Target, a RidA family protein from Alphaproteobacteria: MVKRLNFPDIIDSDAPFTSVVVDDRYVFMAGVVAADTAVGQALLGDIAAETREVMETIGKLLGKIDLSMSDIVRVDVHLTDIKQMDAMNRVYGTFFEADAYPARTCVQSEGLYGGSLIEVTCVARLSTG

Starting antibody Fv: VH: EVQLVESGGGLVQPGGSLRLSCAASGFTVNSYSVHWVRQAPGKGLEWVGLIFLPRGYTIYDPKFQDRATISADNSKNTAYLQMNSLRAEDTAVYYCARIENGAFTYWGQGTLVTVSS VL: DIQMTQSPSSLSASVGDRVTITCRASRDVEKLLNWYQQKPGKAPKVLIYYADELAEGVPSRFSGSGSGTDYTLTISSLQPEDFATYYCLQLSEMPFTFGQGTKVEIK

Structure prediction before any mutation:
Amino acid sequence: MVKRLNFPDIIDSDAPFTSVVVDDRYVFMAGVVAADTAVGQALLGDIAAETREVMETIGKLLGKIDLSMSDIVRVDVHLTDIKQMDAMNRVYGTFFEADAYPARTCVQSEGLYGGSLIEVTCVARLSTG
Amino acid sequence: EVQLVESGGGLVQPGGSLRLSCAASGFTVNSYSVHWVRQAPGKGLEWVGLIFLPRGYTIYDPKFQDRATISADNSKNTAYLQMNSLRAEDTAVYYCARIENGAFTYWGQGTLVTVSS
Amino acid sequence: DIQMTQSPSSLSASVGDRVTITCRASRDVEKLLNWYQQKPGKAPKVLIYYADELAEGVPSRFSGSGSGTDYTLTISSLQPEDFATYYCLQLSEMPFTFGQGTKVEIK
Repeated sequence: MVKRLNFPDIIDSDAPFTSVVVDDRYVFMAGVVAADTAVGQALLGDIAAETREVMETIGKLLGKIDLSMSDIVRVDVHLTDIKQMDAMNRVYGTFFEADAYPARTCVQSEGLYGGSLIEVTCVARLSTG
Repeated sequence: EVQLVESGGGLVQPGGSLRLSCAASGFTVNSYSVHWVRQAPGKGLEWVGLIFLPRGYTIYDPKFQDRATISADNSKNTAYLQMNSLRAEDTAVYYCARIENGAFTYWGQGTLVTVSS
Repeated sequence: DIQMTQSPSSLSASVGDRVTITCRASRDVEKLLNWYQQKPGKAPKVLIYYADELAEGVPSRFSGSGSGTDYTLTISSLQPEDFATYYCLQLSEMPFTFGQGTKVEIK
């Protein structure tokens, strides 16, 4: 049975999406931008701070379902400026073990919600039972 | 070179209003949140609030929300802090600041507001 | 609001001394904590970001440490230019809040 979960204490939105969708073995997460949180809105314009806020928000959402960053298997990253990828990577990489990075695509996008510089979308895998 | 310059401070009577300016150079106010921080004489630092101009996001410390308005004008590359219903305890140096690497790396030199009868 | 409590409020020290300043948050701030130095009549200057990262141009005698609710700024060998007031700032939750400050004075 598919579970559709929102956690307004982490991301409070009335837009038509679900933050976390759980289906059998996989967890599909809505894309996260810095503008999704009040702290993130205060940090807009700084790629390092936006990346850290986005990745910490993803970690908090996973924590709500007893998962961690190590359960992520797929990541899609959208940047408004691909030249900022190295700066983004320096922060992004601190959230994973070096020999356990998830599969990733990183592309440039024309614009992201709320004036954010980065959006991250994740798929995690449930621990087997 | 990133620079922030505050202006508009001065003497104001209790109950009065004042509008402070923060002129930016080396970056555009349309790309970064601009913050206001104040410091009463001999006292500590106090965050007032911010604006992110492209979305009109404004966030205030609740202490100031009923009497402060932060705005910005991209054509002048300037942010503003409007304070109303001023009291003696609002006497302070007011700074604008910008974040880099998750910290207030850039500050103006501040502008003094004195609220006195 | 997250309350930030610095200890001590003031201290006297001699050049060459090791100085330790602590900052305690009322809730976990997840290392989203900065340290600033302020000299009289000047704007604050960032020393440390993300609890333990030294800002560009800051001397290596400054260091930060901590996690959760407890954070420390250390000056390993105090220099004449280090007599100032030091502030912590949390950026984990809105509103952003500073500690009350620690004044470091010549003994």

The site is a mostly helical stretch of the target from Ala35 to Lys60, with a loop at Leu44, Gly45 and Asp46 and a second loop nearby at Tyr113, Gly114 and Gly115. Around Ala38, Val39, Ala42, Leu43 and Leu44 the surface is largely nonpolar, while Asp46, Arg52, Glu56 and Lys60 form a charged flank. Antibody residues are marked HC for the heavy chain or LC for the light chain and are numbered sequentially along each chain. Unmarked residues belong to the target. All structures and effects on binding described here come from computational prediction, not from experiments.

In the starting design, the heavy chain grips the Leu44 loop. HC Ser33 and HC His35 hydrogen bond to the target's backbone, HC Phe52 and HC Tyr57 rest against Leu44, and the backbone of CDR-H3 hydrogen bonds to Asp46. On the light chain, CDR-L3 covers Ala38, Val39 and Ala42, while CDR-L1 and CDR-L2 face the charged flank. Each design below makes one swap in the best design so far and is compared with it.

The first design, LC Phe96→Tyr, is predicted to bind far worse. The phenylalanine, in CDR-L3, lies against the target's Val39 and Ala42. With tyrosine, the model cannot place the antibody reliably, so there are no new contacts to inspect. Tyrosine adds only a hydroxyl at the tip of the ring, and a plausible inference is that this group finds no partner among nonpolar side chains. Burying a hydroxyl costs it its hydrogen bonds to water. The starting design stays in place.

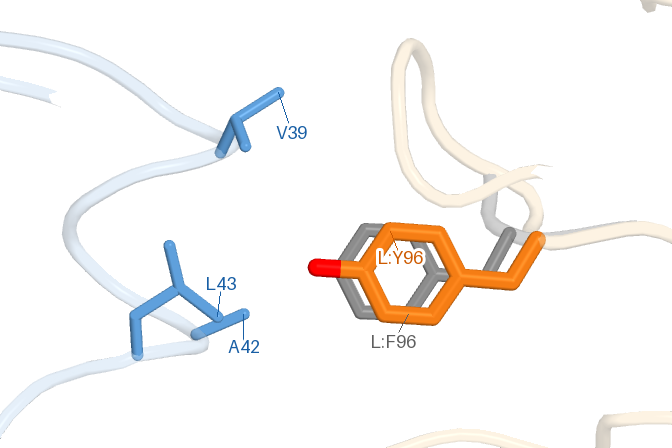
LC Phe96→Tyr near the target's Val39, Ala42 and Leu43, with the old side chain in gray, the new one in orange and target residues in blue. These views use one predicted model apiece and draw its polar contacts as dashes; the discussion ignores those that don't recur across predictions.

With LC Phe96→Trp, computed binding goes up. The new ring still touches Ala42, but it trades the contact with Val39 for one with Leu43. Tryptophan offers a broad, mostly nonpolar face, which probably fits this patch more fully than phenylalanine does. Since a larger ring is accepted, size alone is unlikely to explain the tyrosine result. LC Trp96 is carried forward.

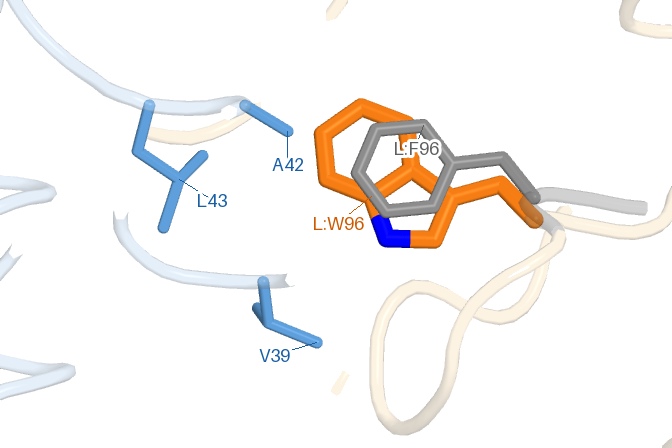
LC Phe96→Trp beside the target's Val39, Ala42 and Leu43.

HC Tyr57→Arg ranks far lower. In the best design so far, this CDR-H2 tyrosine touches Ala35, Gln41, Leu44 and Gly114, bridging the helix and both loops. The arginine design yields no trustworthy arrangement of the complex. A flexible, charged chain is presumably a poor substitute for a rigid ring among these uncharged residues, and the swap is dropped.

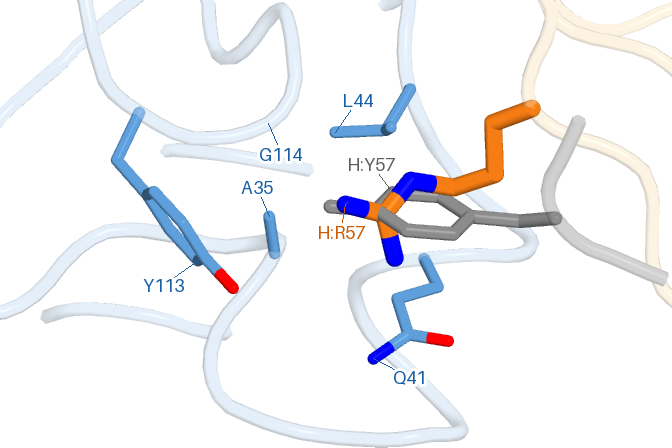
HC Tyr57→Arg with the target's Ala35, Gln41, Leu44, Tyr113 and Gly114.

The design with HC Tyr57→Phe is far less likely to bind, by the model. Phenylalanine keeps only the contact with Gln41. Other residues loosen too: HC Ser33 no longer packs against Ala42, and HC Ile59 and LC Met94 both leave Ala38. The missing hydroxyl seems to help seat the ring, although no hydrogen bond from it is seen that would explain so large an effect. The tyrosine stays. Notice that the same hydroxyl is disfavored at LC 96 and favored here, so a conservative swap has to be judged by its surroundings.

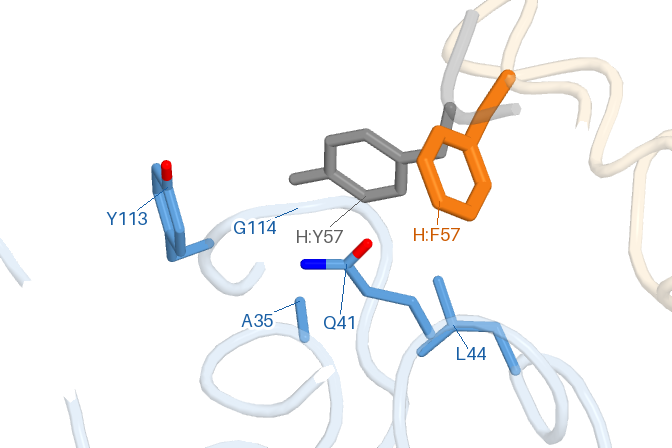
HC Tyr57→Phe with the target's Ala35, Gln41, Leu44, Tyr113 and Gly114.

Computed binding goes down with LC Met94→Leu. Both side chains touch Ala38, Val39 and Ala42 on the target's helix, so the local contacts do not explain the result. The losses appear on the heavy chain, where HC Ser33 stops packing against Ala42 and HC Tyr57 loses Ala35 and Gly114. Methionine is unbranched and adaptable, and the branched leucine may nudge the whole Fv into a slightly different position. The methionine is retained.

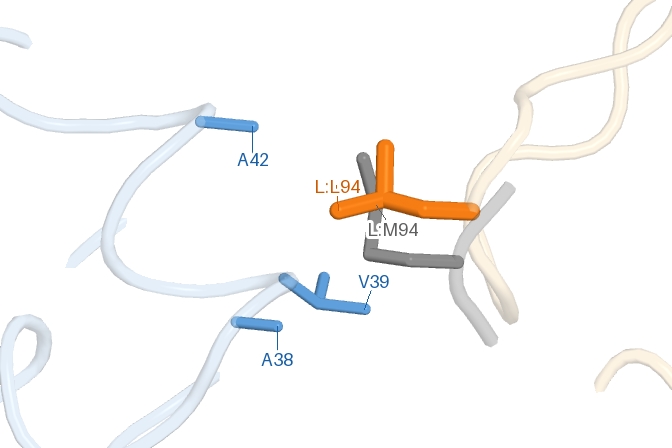
LC Met94→Leu next to the target's Ala38, Val39 and Ala42.

LC Leu32→Asn, in CDR-L1, is predicted to bind better. The leucine only grazes the target's Arg52, whereas the asparagine makes a hydrogen bond to Glu56. A greasy side chain has little to offer on this charged flank, and a small polar one probably sits more comfortably there. This comparison alone cannot separate the value of the new bond from that of removing leucine. The design becomes the best so far, carrying LC Asn32 and LC Trp96.

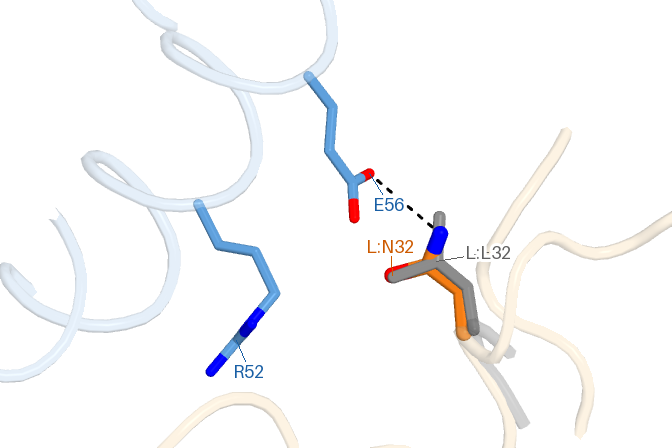
LC Leu32→Asn near the target's Arg52 and Glu56.

In CDR-H1, HC Tyr32→Pro ranks much lower. Proline touches the target's Gly45, just as tyrosine does. Its neighbor HC Ser33, however, loses its hydrogen bond to the backbone of Gln41, its packing against Ala42 and its backbone-to-backbone bond with Leu44. Proline restricts the angles a main chain can adopt, so it likely bends the loop out of the shape needed to pair with the target. A swap can preserve its own contact and still undo those next door. HC Tyr32 remains.

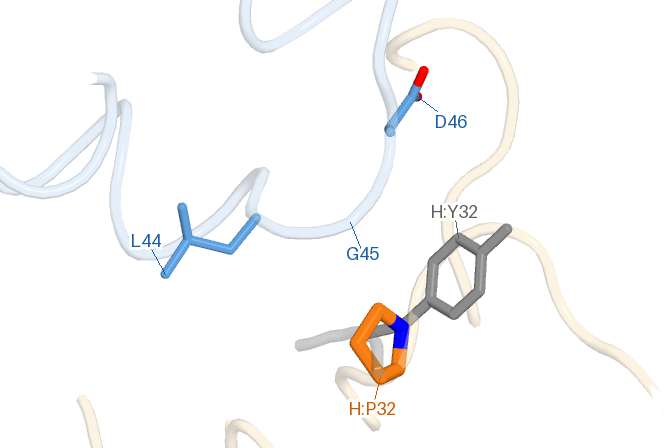
HC Tyr32→Pro beside the target's Leu44, Gly45 and Asp46.

The design carrying HC Phe52→Met is predicted to bind much worse. This CDR-H2 phenylalanine spans the target's Leu44 and Gly115, but methionine reaches only Leu44. HC Tyr57 also loses Ala35 and Leu44. Glycine has no side chain, so a flat ring can lie close against its backbone, and the ring at HC 52 may also brace the nearby tyrosine. Being hydrophobic is apparently not enough, and the phenylalanine is kept.

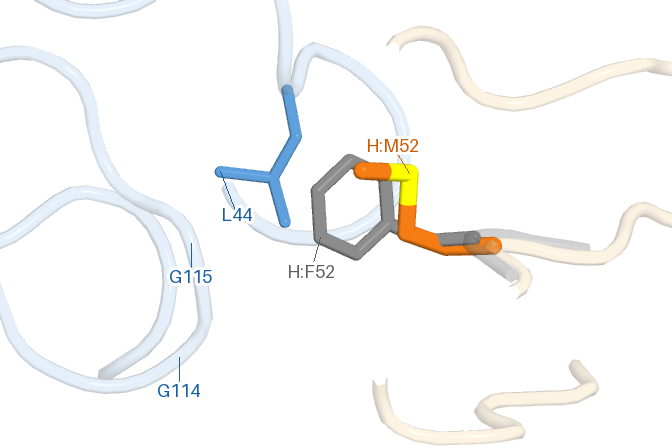
HC Phe52→Met with the target's Leu44, Gly114 and Gly115.

HC Ser33→Arg makes the antibody far less likely to bind, by the model. The serine is tucked against the target's main chain, hydrogen bonding to Gln41 and Leu44 and touching Ala42. With arginine, the prediction settles on no dependable binding position. The likely reason is that a long, charged side chain has no room where the two backbones come so close. The best design so far is unchanged.

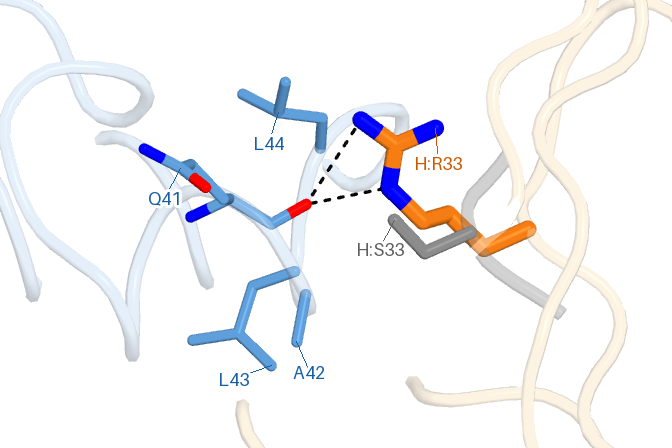
HC Ser33→Arg with the target's Gln41, Ala42, Leu43 and Leu44.

LC Glu30→Ser leaves computed binding about the same. This CDR-L1 glutamate forms a salt bridge with the target's Lys60, but it also lies near Glu56, which shares its negative charge. Serine gives up both interactions and just brushes Glu56. The lost attraction and the relieved repulsion may roughly cancel, or both may be weak at this edge of the site. The swap is not adopted.

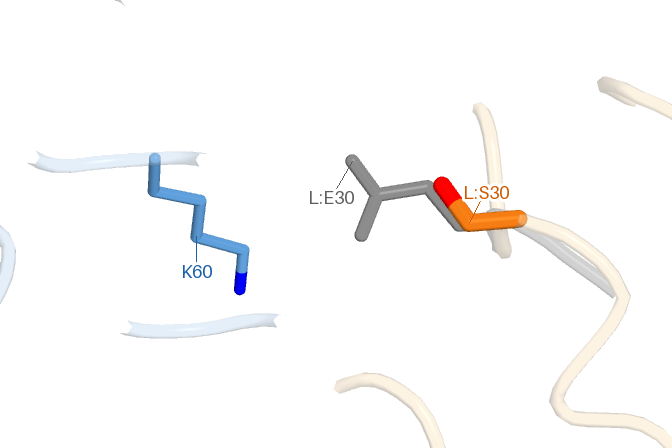
LC Glu30→Ser near the target's Lys60.

HC Arg55→Gln ranks about level with the best design so far. Either side chain reaches from CDR-H2 to lie against the target's Gly114. The arginine has no salt bridge to lose, which suggests that its charge matters little and that another long polar side chain can supply the same contact. With no gain, the arginine stays.

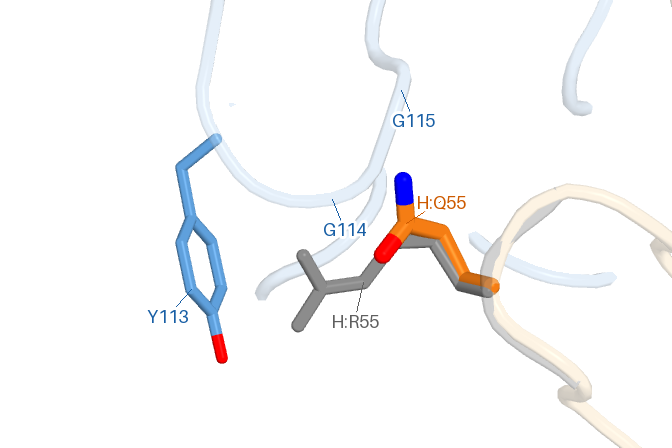
HC Arg55→Gln beside the target's Tyr113, Gly114 and Gly115.

The design with HC Ser33→Ala is predicted to bind about equally well. Alanine lacks the hydroxyl and loses the hydrogen bond to the backbone of Gln41, yet it keeps the packing against Ala42 and the main-chain bond with Leu44. Taken with the arginine result, this suggests that the position needs small size and a well-placed backbone more than it needs a hydroxyl. Serine is retained.

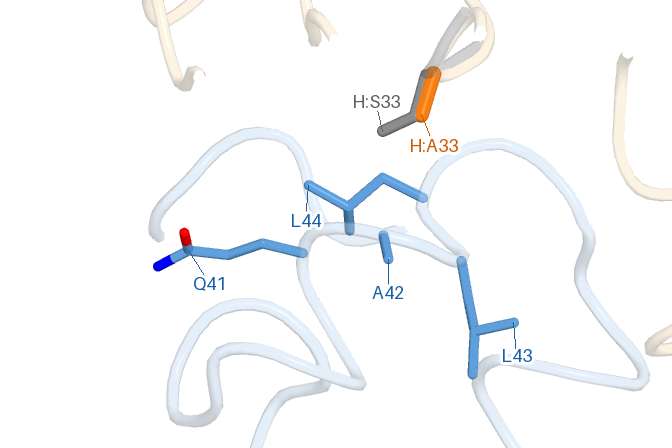
HC Ser33→Ala with the target's Gln41, Ala42, Leu43 and Leu44.

HC Gly102→Glu, in CDR-H3, ranks higher. Glycine contributes only a backbone hydrogen bond to the target's Asp46. Glutamate preserves that bond, lays its side chain along Ala48 and Ala49, and forms a salt bridge with Arg52. Its two parts seem well matched to the surface, with the nonpolar stem on the alanines and the acidic tip at the arginine. HC Glu102 joins LC Asn32 and LC Trp96 in the best design so far.

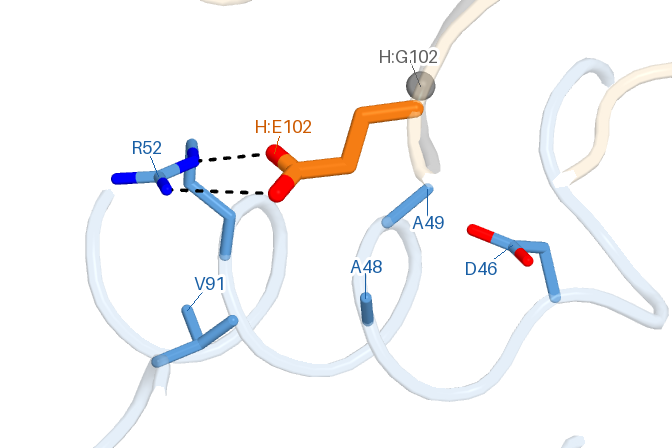
HC Gly102→Glu with the target's Asp46, Ala48, Ala49, Arg52 and Val91.

With LC Asn32→Ser, computed binding hardly moves. The hydrogen bond to Glu56 disappears, and serine makes no lasting contact with the target. That bond therefore seems dispensable, and the earlier gain at this position may owe more to replacing leucine with something small and polar. A contact that appears alongside an improvement need not be its cause. The asparagine stays.

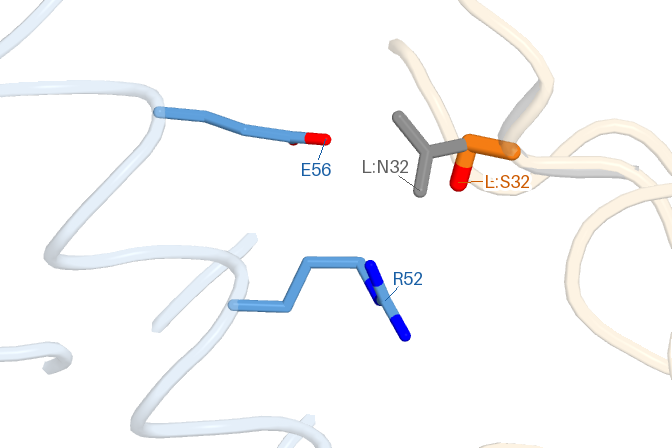
LC Asn32→Ser near the target's Arg52 and Glu56.

HC Glu102→Val is predicted to bind far worse. Valine keeps the backbone bond to Asp46 and touches Ala49, but it loses Ala48 and the salt bridge with Arg52. LC Glu30 also no longer lies close to Glu56, but any relief from that repulsion does not make up the loss. The result supports a role for the glutamate's reach and charge, though valine's branching near the backbone may carry a cost of its own. The glutamate is kept.

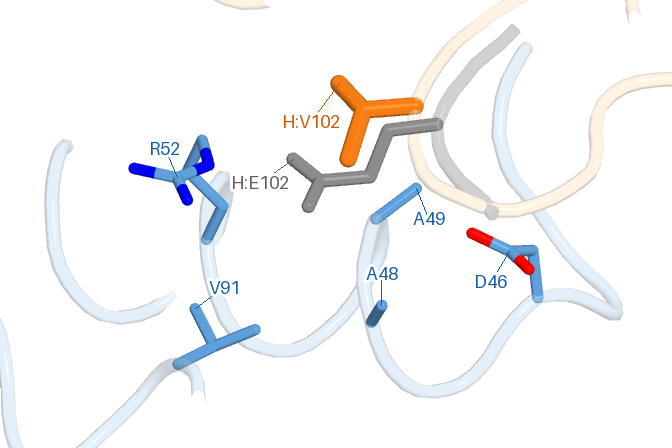
HC Glu102→Val with the target's Asp46, Ala48, Ala49, Arg52 and Val91.

The best design overall combines LC Phe96→Trp, LC Leu32→Asn and HC Gly102→Glu. It ranks far higher than the starting design, and its interface is predicted with confidence.

Final antibody Fv: VH: EVQLVESGGGLVQPGGSLRLSCAASGFTVNSYSVHWVRQAPGKGLEWVGLIFLPRGYTIYDPKFQDRATISADNSKNTAYLQMNSLRAEDTAVYYCARIENEAFTYWGQGTLVTVSS VL: DIQMTQSPSSLSASVGDRVTITCRASRDVEKNLNWYQQKPGKAPKVLIYYADELAEGVPSRFSGSGSGTDYTLTISSLQPEDFATYYCLQLSEMPWTFGQGTKVEIK

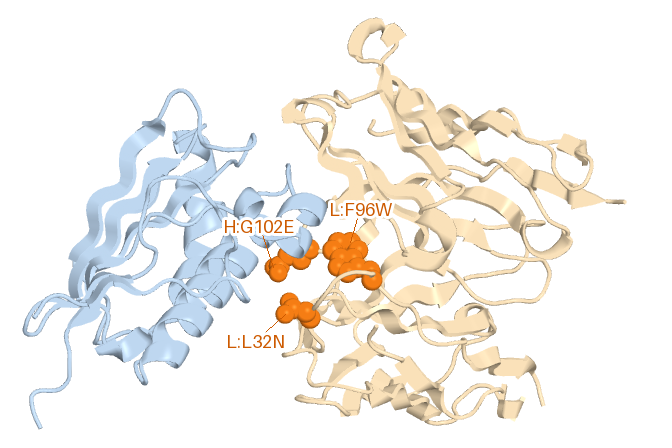
The whole final complex, with the target in pale blue, the antibody in pale orange and the side chains that differ from the start as orange spheres.

For this target, the predictions favor close, well-shaped packing on the nonpolar patch. That means tryptophan at LC 96 against Ala42 and Leu43, methionine at LC 94 along the helix, and phenylalanine at HC 52 with tyrosine at HC 57 between Leu44 and the glycines of the second loop. They also favor a small residue at HC 33, either serine or alanine, on a backbone free to pair with Leu44. On the charged flank, they favor glutamate at HC 102, reaching over Ala48 and Ala49 to Arg52, and a small polar residue at LC 32. LC 30 and HC 55 appear more forgiving, though only one alternative is examined at each.

The predictions argue against tyrosine at LC 96, leucine at LC 94 or LC 32, proline at HC 32, arginine at HC 33, valine at HC 102, and any of the tested replacements for the two CDR-H2 rings. In the modelled core of this interface, even a near-identical side chain can unsettle contacts several residues away.